Ranking variants of a minibinder against RelE

The target is the bacterial addiction module toxin RelE.

Target sequence: MPKIPVVFYRESDGTAPVLDWLDALPAKAQDKCRIKIERLYELGHELRRPEADLLRDGIYELRIGLQGMNYRILYFFHGRTAAVLAHGLVKERVVPSREIELALTRKRRFEQDPERHTYEET

Starting binder sequence: QEPTEEAKKEFKKRYKKLIKEGEEIAKKVKNEKDKKDLKFFVQIFSLQLNRFMKKNKFKTKIDADKVYEFLINQ

This is the structural model for those sequences.
Amino acid sequence: MPKIPVVFYRESDGTAPVLDWLDALPAKAQDKCRIKIERLYELGHELRRPEADLLRDGIYELRIGLQGMNYRILYFFHGRTAAVLAHGLVKERVVPSREIELALTRKRRFEQDPERHTYEET
Amino acid sequence: QEPTEEAKKEFKKRYKKLIKEGEEIAKKVKNEKDKKDLKFFVQIFSLQLNRFMKKNKFKTKIDADKVYEFLINQ
């Protein structure tokens, strides 16, 4: 399986919403999120239900279940060159439309200037 | 201007976790695909640890490449 780079979306001010979200999670949740992110790295476009699914408009959800909590990382693909992690949340029943719209806004900004919106460790 | 004692303890805990989990993965490495998976794990874990260190006023950072090389050469 060809691996696909995984990148973290960043805002124009340099903040990385998925990394900030991950940093705030309990340690076990962070561990499981890293495992699922690795699965996305390994499988890329081939990652499917039950681990991931298409929501709409090119926004996918990565599914991380732990101790009754339903963590989600919303992501999109930039061509065949990257999977871009755009938004993290805890889901109760469905991913609310506002969360998908946020990821779509980030996708649009990323596509306009990928380098500006790719988190790089400094 | 410097890390609290609580931050130093948390750093030690997280660093030990990186090494322990990295060693478990390294034991299962059989091919180049597995090496890439180990490298990815180390990169992401180190990224998060470095963010913790920067937020907590540490003056140093983890070099993910050096950690990977340590793990793969055991």
């Amino acid at each position: 399986m060809p691996k696909i780079p995984v990148v973290f979306y960043r805002e124009s001010d340099g903040t990385a919403p998925v990394l900030d979200w991950l940093d705030a999670l309990p340690a076990k949740a962070q561990d499981k999120c890293r495992i699922k992110i690795e699965r996305l790295y390994e499988l890329g476009h081939e990652l499917r239900r039950p681990e991931a699914d298409l929501l709409r408009d090119g926004i996918y959800e990565l599914r991380i279940g732990l101790q009754g909590m339903n963590y989600r990382i919303l992501y999109f693909f930039h061509g065949r060159t990257a999977a871009v992690l755009a938004h993290g949340l805890v889901k109760e029943r469905v991913v609310p439309s506002r969360e998908i719209e946020l990821a779509l806004t980030r996708k649009r900004r990323f596509e306009q200037d990928p380098e500006r919106h790719t988190y790089e460790e400094t | 201007q410097e890390p609290t004692e609580e931050a130093k303890k948390e750093f030690k805990k997280r660093y030990k976790k990186l090494i322990k989990e990295g060693e478990e993965i390294a034991k299962k490495v059989k091919n180049e695909k597995d090496k890439k998976d180990l490298k990815f794990f180390v990169q992401i874990f180190s990224l998060q640890l470095n963010r913790f260190m920067k937020k907590n006023k540490f003056k140093t950072k983890i070099d993910a490449d050096k950690v990977y090389e340590f793990l793969i050469n055991q």

Every structure and outcome here comes from computational prediction, with nothing measured in an assay.

Q: Would F40Y/F45Q in the binder disrupt binding to the target?

A: Yes, predicted binding is severely disrupted. In the starting design, our first incumbent, Phe40 on helix 2 rests against the target's Val6, Ile37, Glu38 and Tyr41, and Phe45 against its Arg34. The mutant cannot be placed reliably. Added polarity may spoil this packing, though either substitution could be responsible.

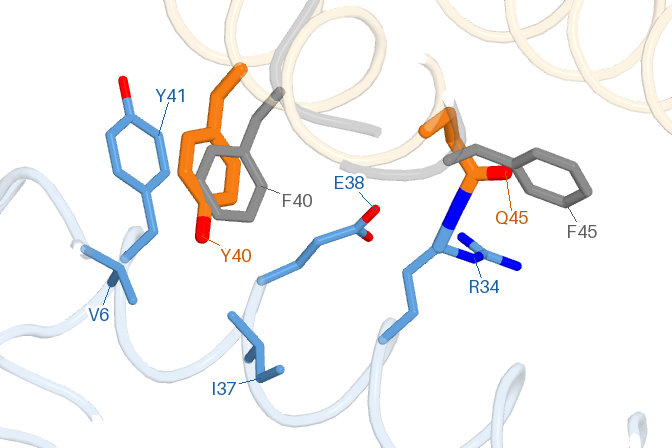
F40Y/F45Q, with old side chains gray, new ones orange, and target Val6, Arg34, Ile37, Glu38 and Tyr41 blue. In every panel, a dashed line is a polar contact in that particular model; only those that persist from model to model count as bonds in the text.

Q: How is the thermodynamic favourability of binding affected by F40D/R51F?

A: It is predicted to fall steeply, leaving no dependable pose. The binder's Arg51, on helix 2, normally forms salt bridges with target Asp20 and Asp23 and a hydrogen bond to target Tyr119. Phenylalanine can make none of these, while aspartate at 40 would bring charge to a largely hydrophobic patch.

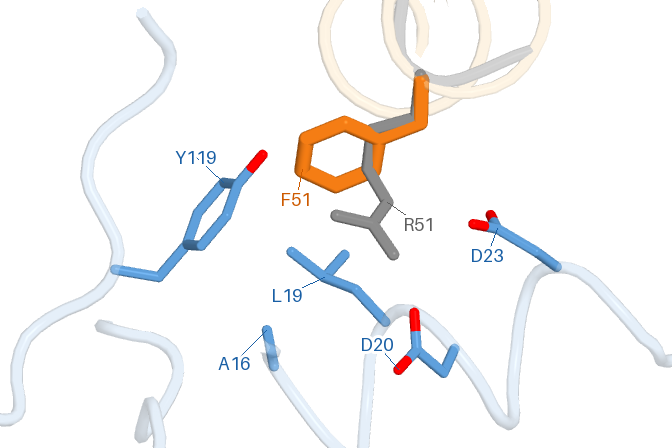
R51F laid onto the earlier pose, beside target Leu19, Asp20, Asp23 and Tyr119.

Q: Would the D37S/I44L mutant bind less well than the incumbent?

A: No, it is predicted to bind better, and becomes the incumbent. On helix 2, Asp37 pairs with target Lys3 but sits near the like charge of target Glu42; serine hydrogen-bonds to both. Leu44 keeps isoleucine's contacts with the target's Phe8 and Arg34 and adds its Ile37. Less repulsion and fuller packing may both contribute.

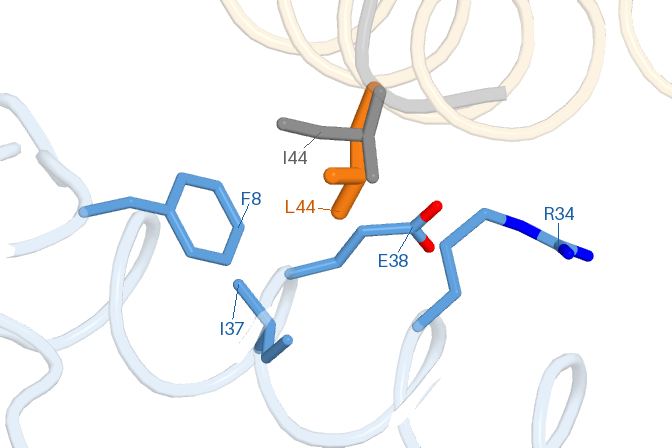
I44L among target Phe8, Arg34, Ile37 and Glu38.

Q: If K33Y/L44E were made, would the binder lose grip on the target?

A: Yes, its modelled grip loosens drastically, and its placement becomes uncertain. Tyrosine replaces a helix 2 lysine lying against target Lys3. The likelier trouble is Glu44, which would put a charge where leucine meets the target's nonpolar Phe8 and Ile37.

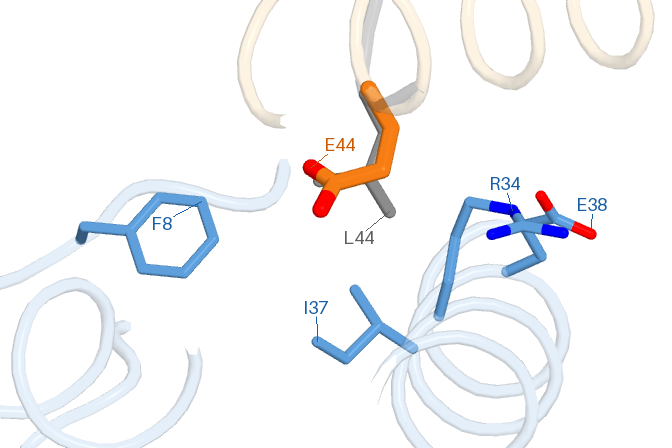
L44E laid onto the earlier pose, near target Phe8, Arg34, Ile37 and Glu38.

Q: Would K17E/K36E disrupt binding?

A: No, predicted binding looks undisturbed, and the incumbent stays. On helix 1, position 17 trades a salt bridge with target Asp31 for a like-charge encounter, but the binder's Arg14 picks up that bridge, perhaps compensating. Glu36, on helix 2, leans on target Lys3 as lysine does.

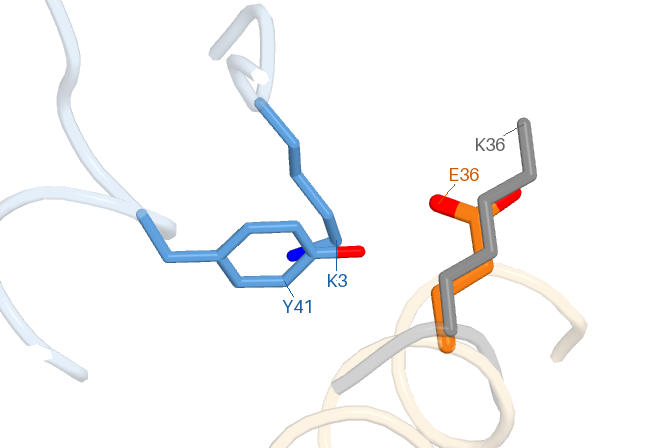
K36E beside target Lys3 and Tyr41.

Q: What does F41M/K55Q do to the favourability of binding?

A: It is essentially unaffected in the prediction. On helix 2, Phe41 only grazes target Arg34 and Glu38, and Lys55 only grazes target Asp23. Neither replacement holds a lasting contact, so there is probably little to lose.

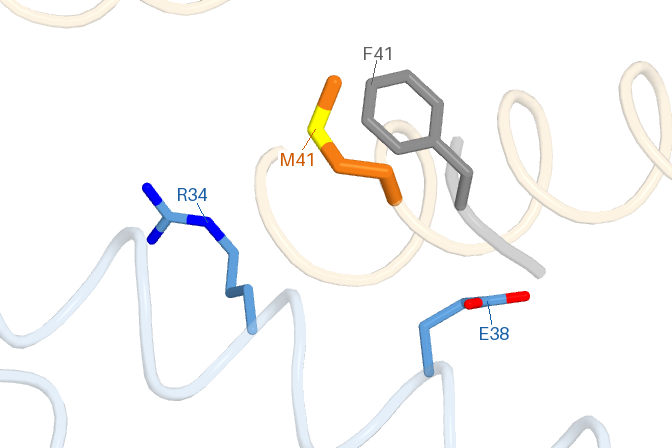
F41M near target Arg34 and Glu38.

Q: Would the K36M/R51N mutant bind less well than the incumbent?

A: No, it is expected to bind about as well. Met36 just brushes target Lys3. Asn51 gives up both salt bridges, yet still lies against the target's Leu19 and hydrogen-bonds to its Asp20 and Tyr119. Those bonds, and a new bridge from binder Arg14 to target Asp23, may cover the loss.

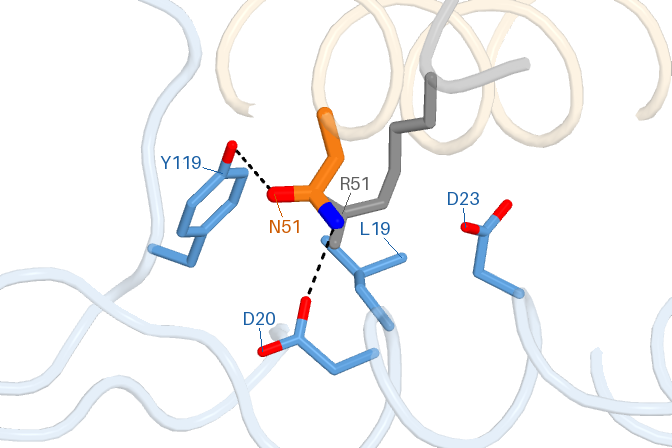
R51N with target Leu19, Asp20, Asp23 and Tyr119.

Q: Would a binder carrying K33F/R51I lose grip?

A: Yes, its predicted grip loosens. Phe33 stays against target Lys3, without lysine's like charge. Ile51 touches target Leu19 and Asp23 but, unlike asparagine, offers no side-chain hydrogen bonds. That plausibly explains the decline, even though binder Lys55 now bridges to target Asp20 and Asp23.

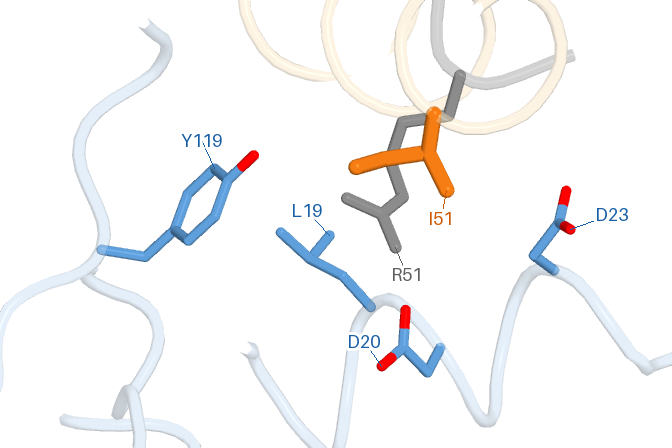
R51I beside target Leu19, Asp20, Asp23 and Tyr119.

Q: Would K17L/F41M interfere with binding?

A: No, computed binding is about the same. Leu17 gives up the salt bridge to target Asp31, while Met41 settles against target Glu38, which phenylalanine only skims. For a second time, the bridge from Lys17 appears dispensable.

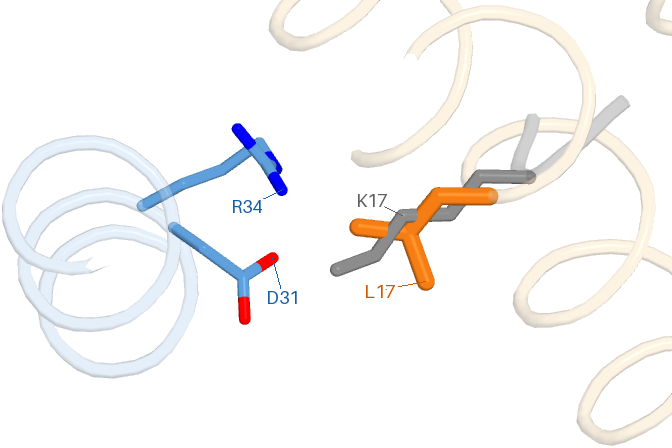
K17L near target Asp31 and Arg34.

Q: How does the favourability of binding respond to K33S/S37N?

A: It goes up in the prediction, making this mutant the incumbent. Ser33 replaces a like-charge contact with target Lys3 by a hydrogen bond. Asn37 keeps serine's bond to that lysine and rests against target Glu42 instead of bonding to it. Relief of repulsion is a reasonable explanation, but neither substitution is tested alone.

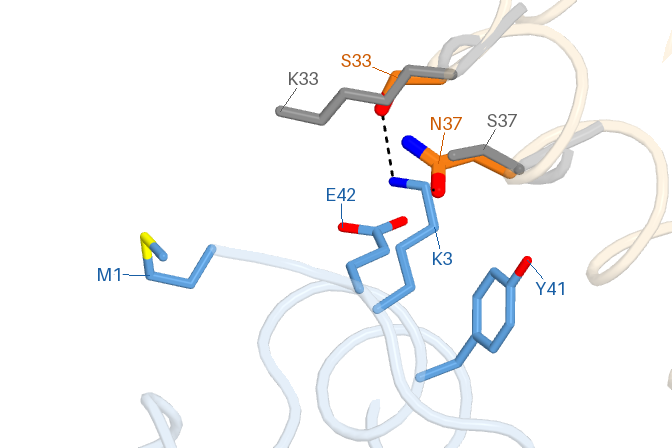
K33S/S37N with target Met1, Lys3, Tyr41 and Glu42.

Q: If F40I/K61H were made, would the binder lose grip?

A: Yes, its grip is predicted to slacken. Of Phe40's four target partners, the smaller isoleucine retains only Tyr41. In a binder loop, Lys61 hydrogen-bonds to the backbone of target Thr122, whereas histidine merely brushes target Glu121. Either loss could matter.

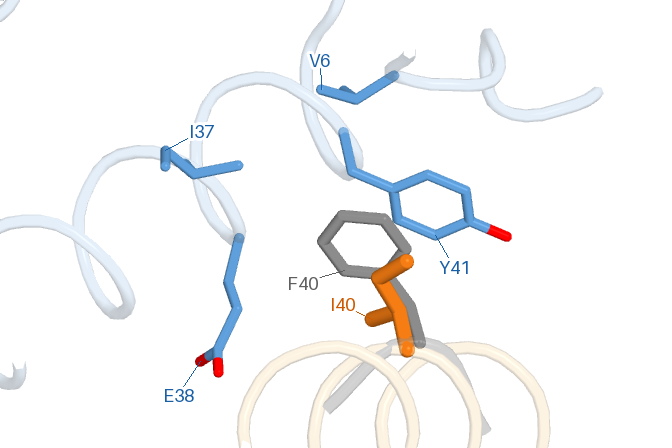
F40I among target Val6, Ile37, Glu38 and Tyr41.

Q: Would E10V/R51H disrupt binding?

A: Yes, predicted binding suffers badly, and no trustworthy pose emerges. Glu10, on helix 1, hardly reaches target Ala27, so suspicion falls on position 51. Histidine is shorter than arginine and mostly neutral. Since asparagine is too, and is tolerated, the ring's geometry may be the difficulty.

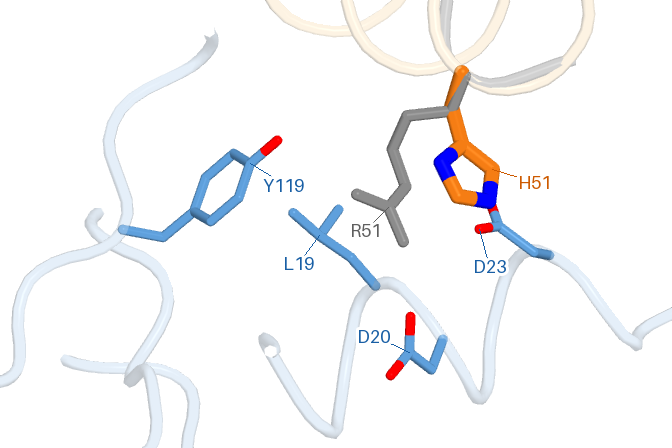
R51H laid onto the earlier pose, near target Leu19, Asp20, Asp23 and Tyr119.

Q: How is the favourability of binding affected by K36E/N37S?

A: It is predicted to hold roughly steady. Glu36 keeps lysine's contact with target Lys3, with no evident reward for the opposite charge. Ser37 drops asparagine's hydrogen bond to that residue and makes one to target Glu42, possibly an even trade.

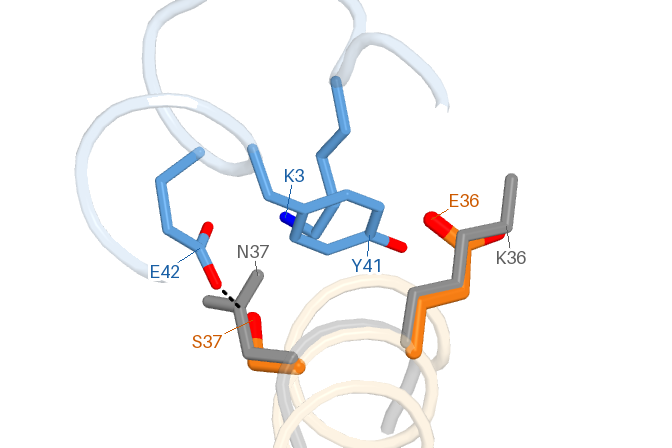
K36E/N37S beside target Lys3, Tyr41 and Glu42.

Q: Would the F45A/R51A mutant bind less well than the incumbent?

A: Yes, far less well, by prediction. Ala45 scarcely reaches target Arg34, which phenylalanine lies against. Ala51 loses arginine's whole network with target Leu19, Asp20, Asp23 and Tyr119. Methyl groups seem too short for these jobs, though the two costs cannot be separated.

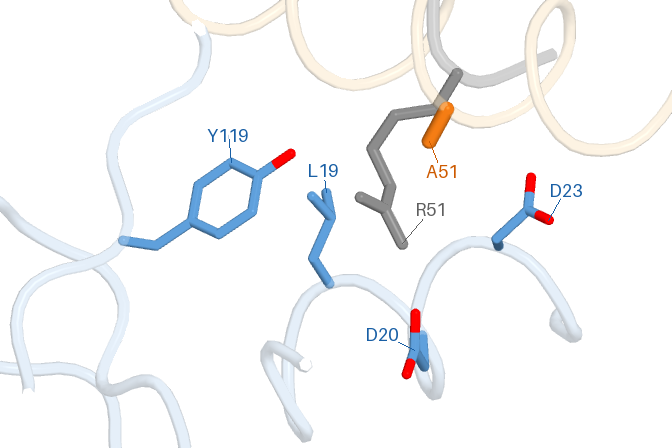
R51A with target Leu19, Asp20, Asp23 and Tyr119.

Q: Would a binder with N37G/F40I lose its hold?

A: Yes, its modelled hold weakens greatly. Gly37 abandons target Lys3 and Glu42, and Ile40 keeps target Glu38 and Tyr41 but misses the target's Val6 and Ile37. The bond from binder Ser33 to target Lys3 also disappears. Glycine's flexibility may further unsettle helix 2.

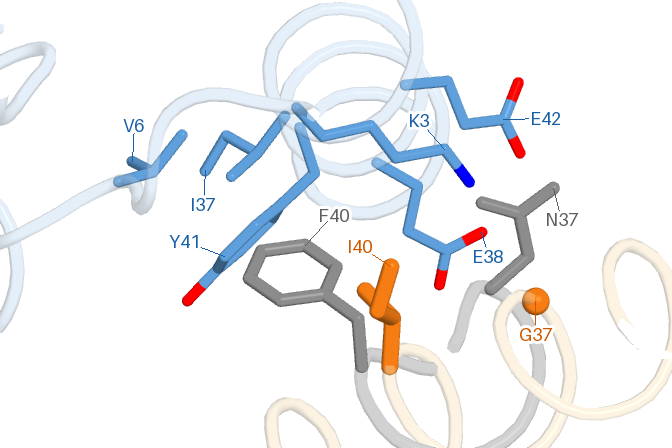
N37G/F40I among target Lys3, Val6, Ile37, Glu38, Tyr41 and Glu42.

Q: Would N37S/K57G disturb binding?

A: No, predicted binding is little changed. Ser37 hydrogen-bonds to target Lys3 and Glu42, the same partners asparagine contacts, and binder loop position 57 has no lasting contact before or after. Serine and asparagine thus look nearly interchangeable at 37.

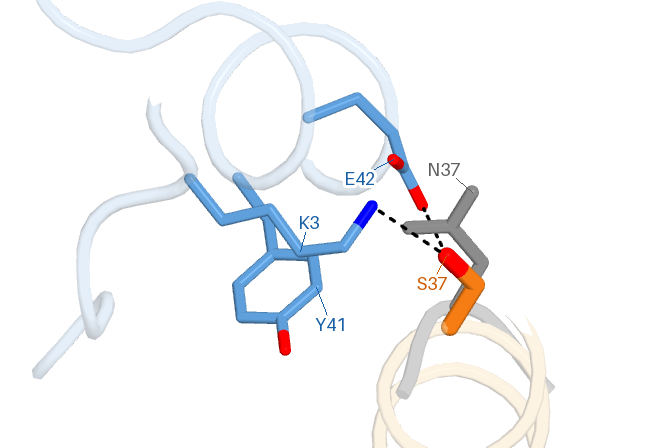
N37S near target Lys3, Tyr41 and Glu42.

Q: What happens to the favourability of binding with L44F/L47N?

A: It drops sharply in the prediction. Phe44 keeps leucine's partners. On helix 2, Leu47 lies against the target's Phe8, Leu19 and Glu121, but asparagine retains only the last. Hydrogen bonds from binder Asn50 to target Glu121 and binder Arg51 to target Tyr119 also vanish. Lost hydrophobic packing seems the likelier cause, though bulk at 44 may contribute.

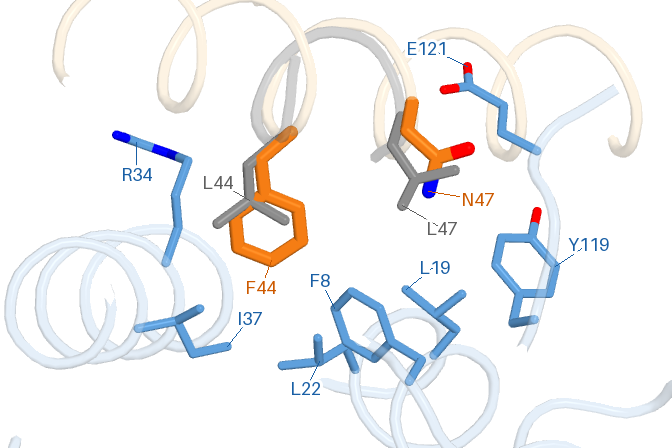
L44F/L47N among target Phe8, Leu19, Arg34, Ile37, Tyr119 and Glu121.

Q: Would the F40I/L47K mutant bind less well than the incumbent?

A: Yes, it is expected to bind much less well, and the binder shifts position. Both sites lose their packing: Ile40 only skims target Val6 and Phe8, and Lys47 just reaches target Asp23. Shrinking one hydrophobic anchor while charging another probably unseats the helix.

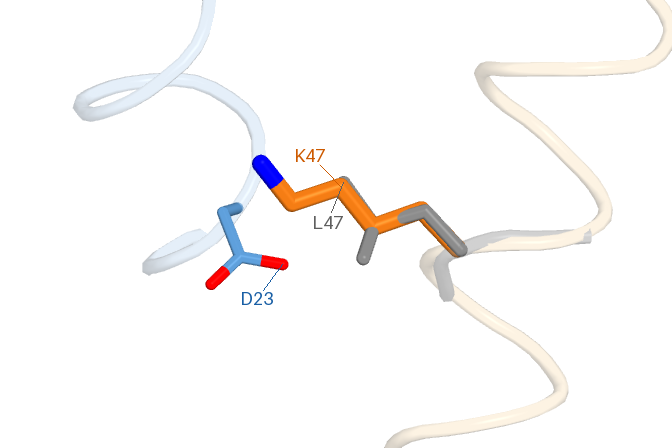
L47K near target Asp23, with the old binder laid onto the new pose.

Q: If K36F/F41Y were made, would the binder lose grip?

A: Yes, its computed grip loosens. Phe36 keeps lysine's contact with target Lys3, while position 41 switches from target Glu38 to target Arg34. Binder Glu21 loses its salt bridge to that arginine, but this also happens in tolerated mutants, so the contacts give no clear explanation.

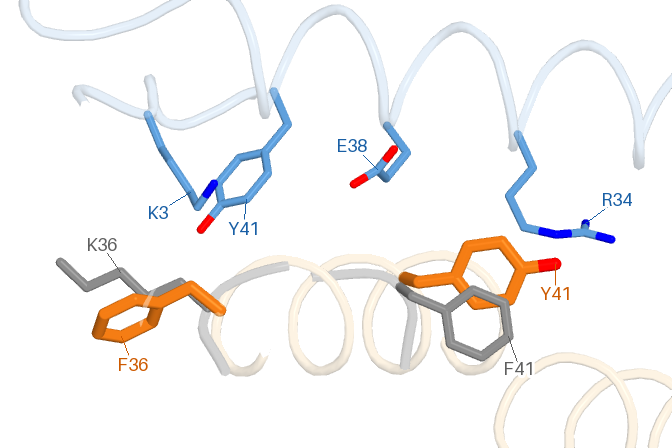
K36F/F41Y with target Lys3, Arg34, Glu38 and Tyr41.

The best design overall is the incumbent reached through D37S/I44L and then K33S/S37N. It differs from the start by K33S/D37N/I44L and is predicted to bind far better, with a confidently modelled interface.

Final binder sequence: QEPTEEAKKEFKKRYKKLIKEGEEIAKKVKNESDKKNLKFFVQLFSLQLNRFMKKNKFKTKIDADKVYEFLINQ

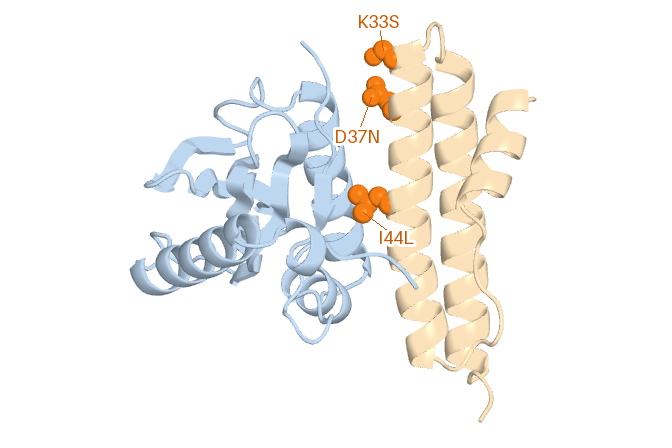
The whole final complex, with the target pale blue, the binder pale orange and side chains that differ from the start as orange spheres.

Against RelE, the predictions favour a hydrophobic face on binder helix 2: Phe40 against target Val6, Ile37, Glu38 and Tyr41, Leu44 against target Phe8, Arg34 and Ile37, Phe45 against target Arg34, and Leu47 against target Phe8 and Leu19. Polar side chains flank this face. Near target Lys3 and Glu42, small neutral hydrogen-bonding residues fare best, with serine at 33 and asparagine or serine at 37. Near target Asp20, Asp23 and Tyr119, position 51 suits arginine and tolerates asparagine. Binder positions 17, 55 and 57 appear more forgiving.

Because the substitutions come in pairs, the cautions about single positions are inferences. The predictions disfavour charge or added polarity on the hydrophobic face, a smaller residue at 40, glycine at 37, and histidine or nonpolar side chains at 51.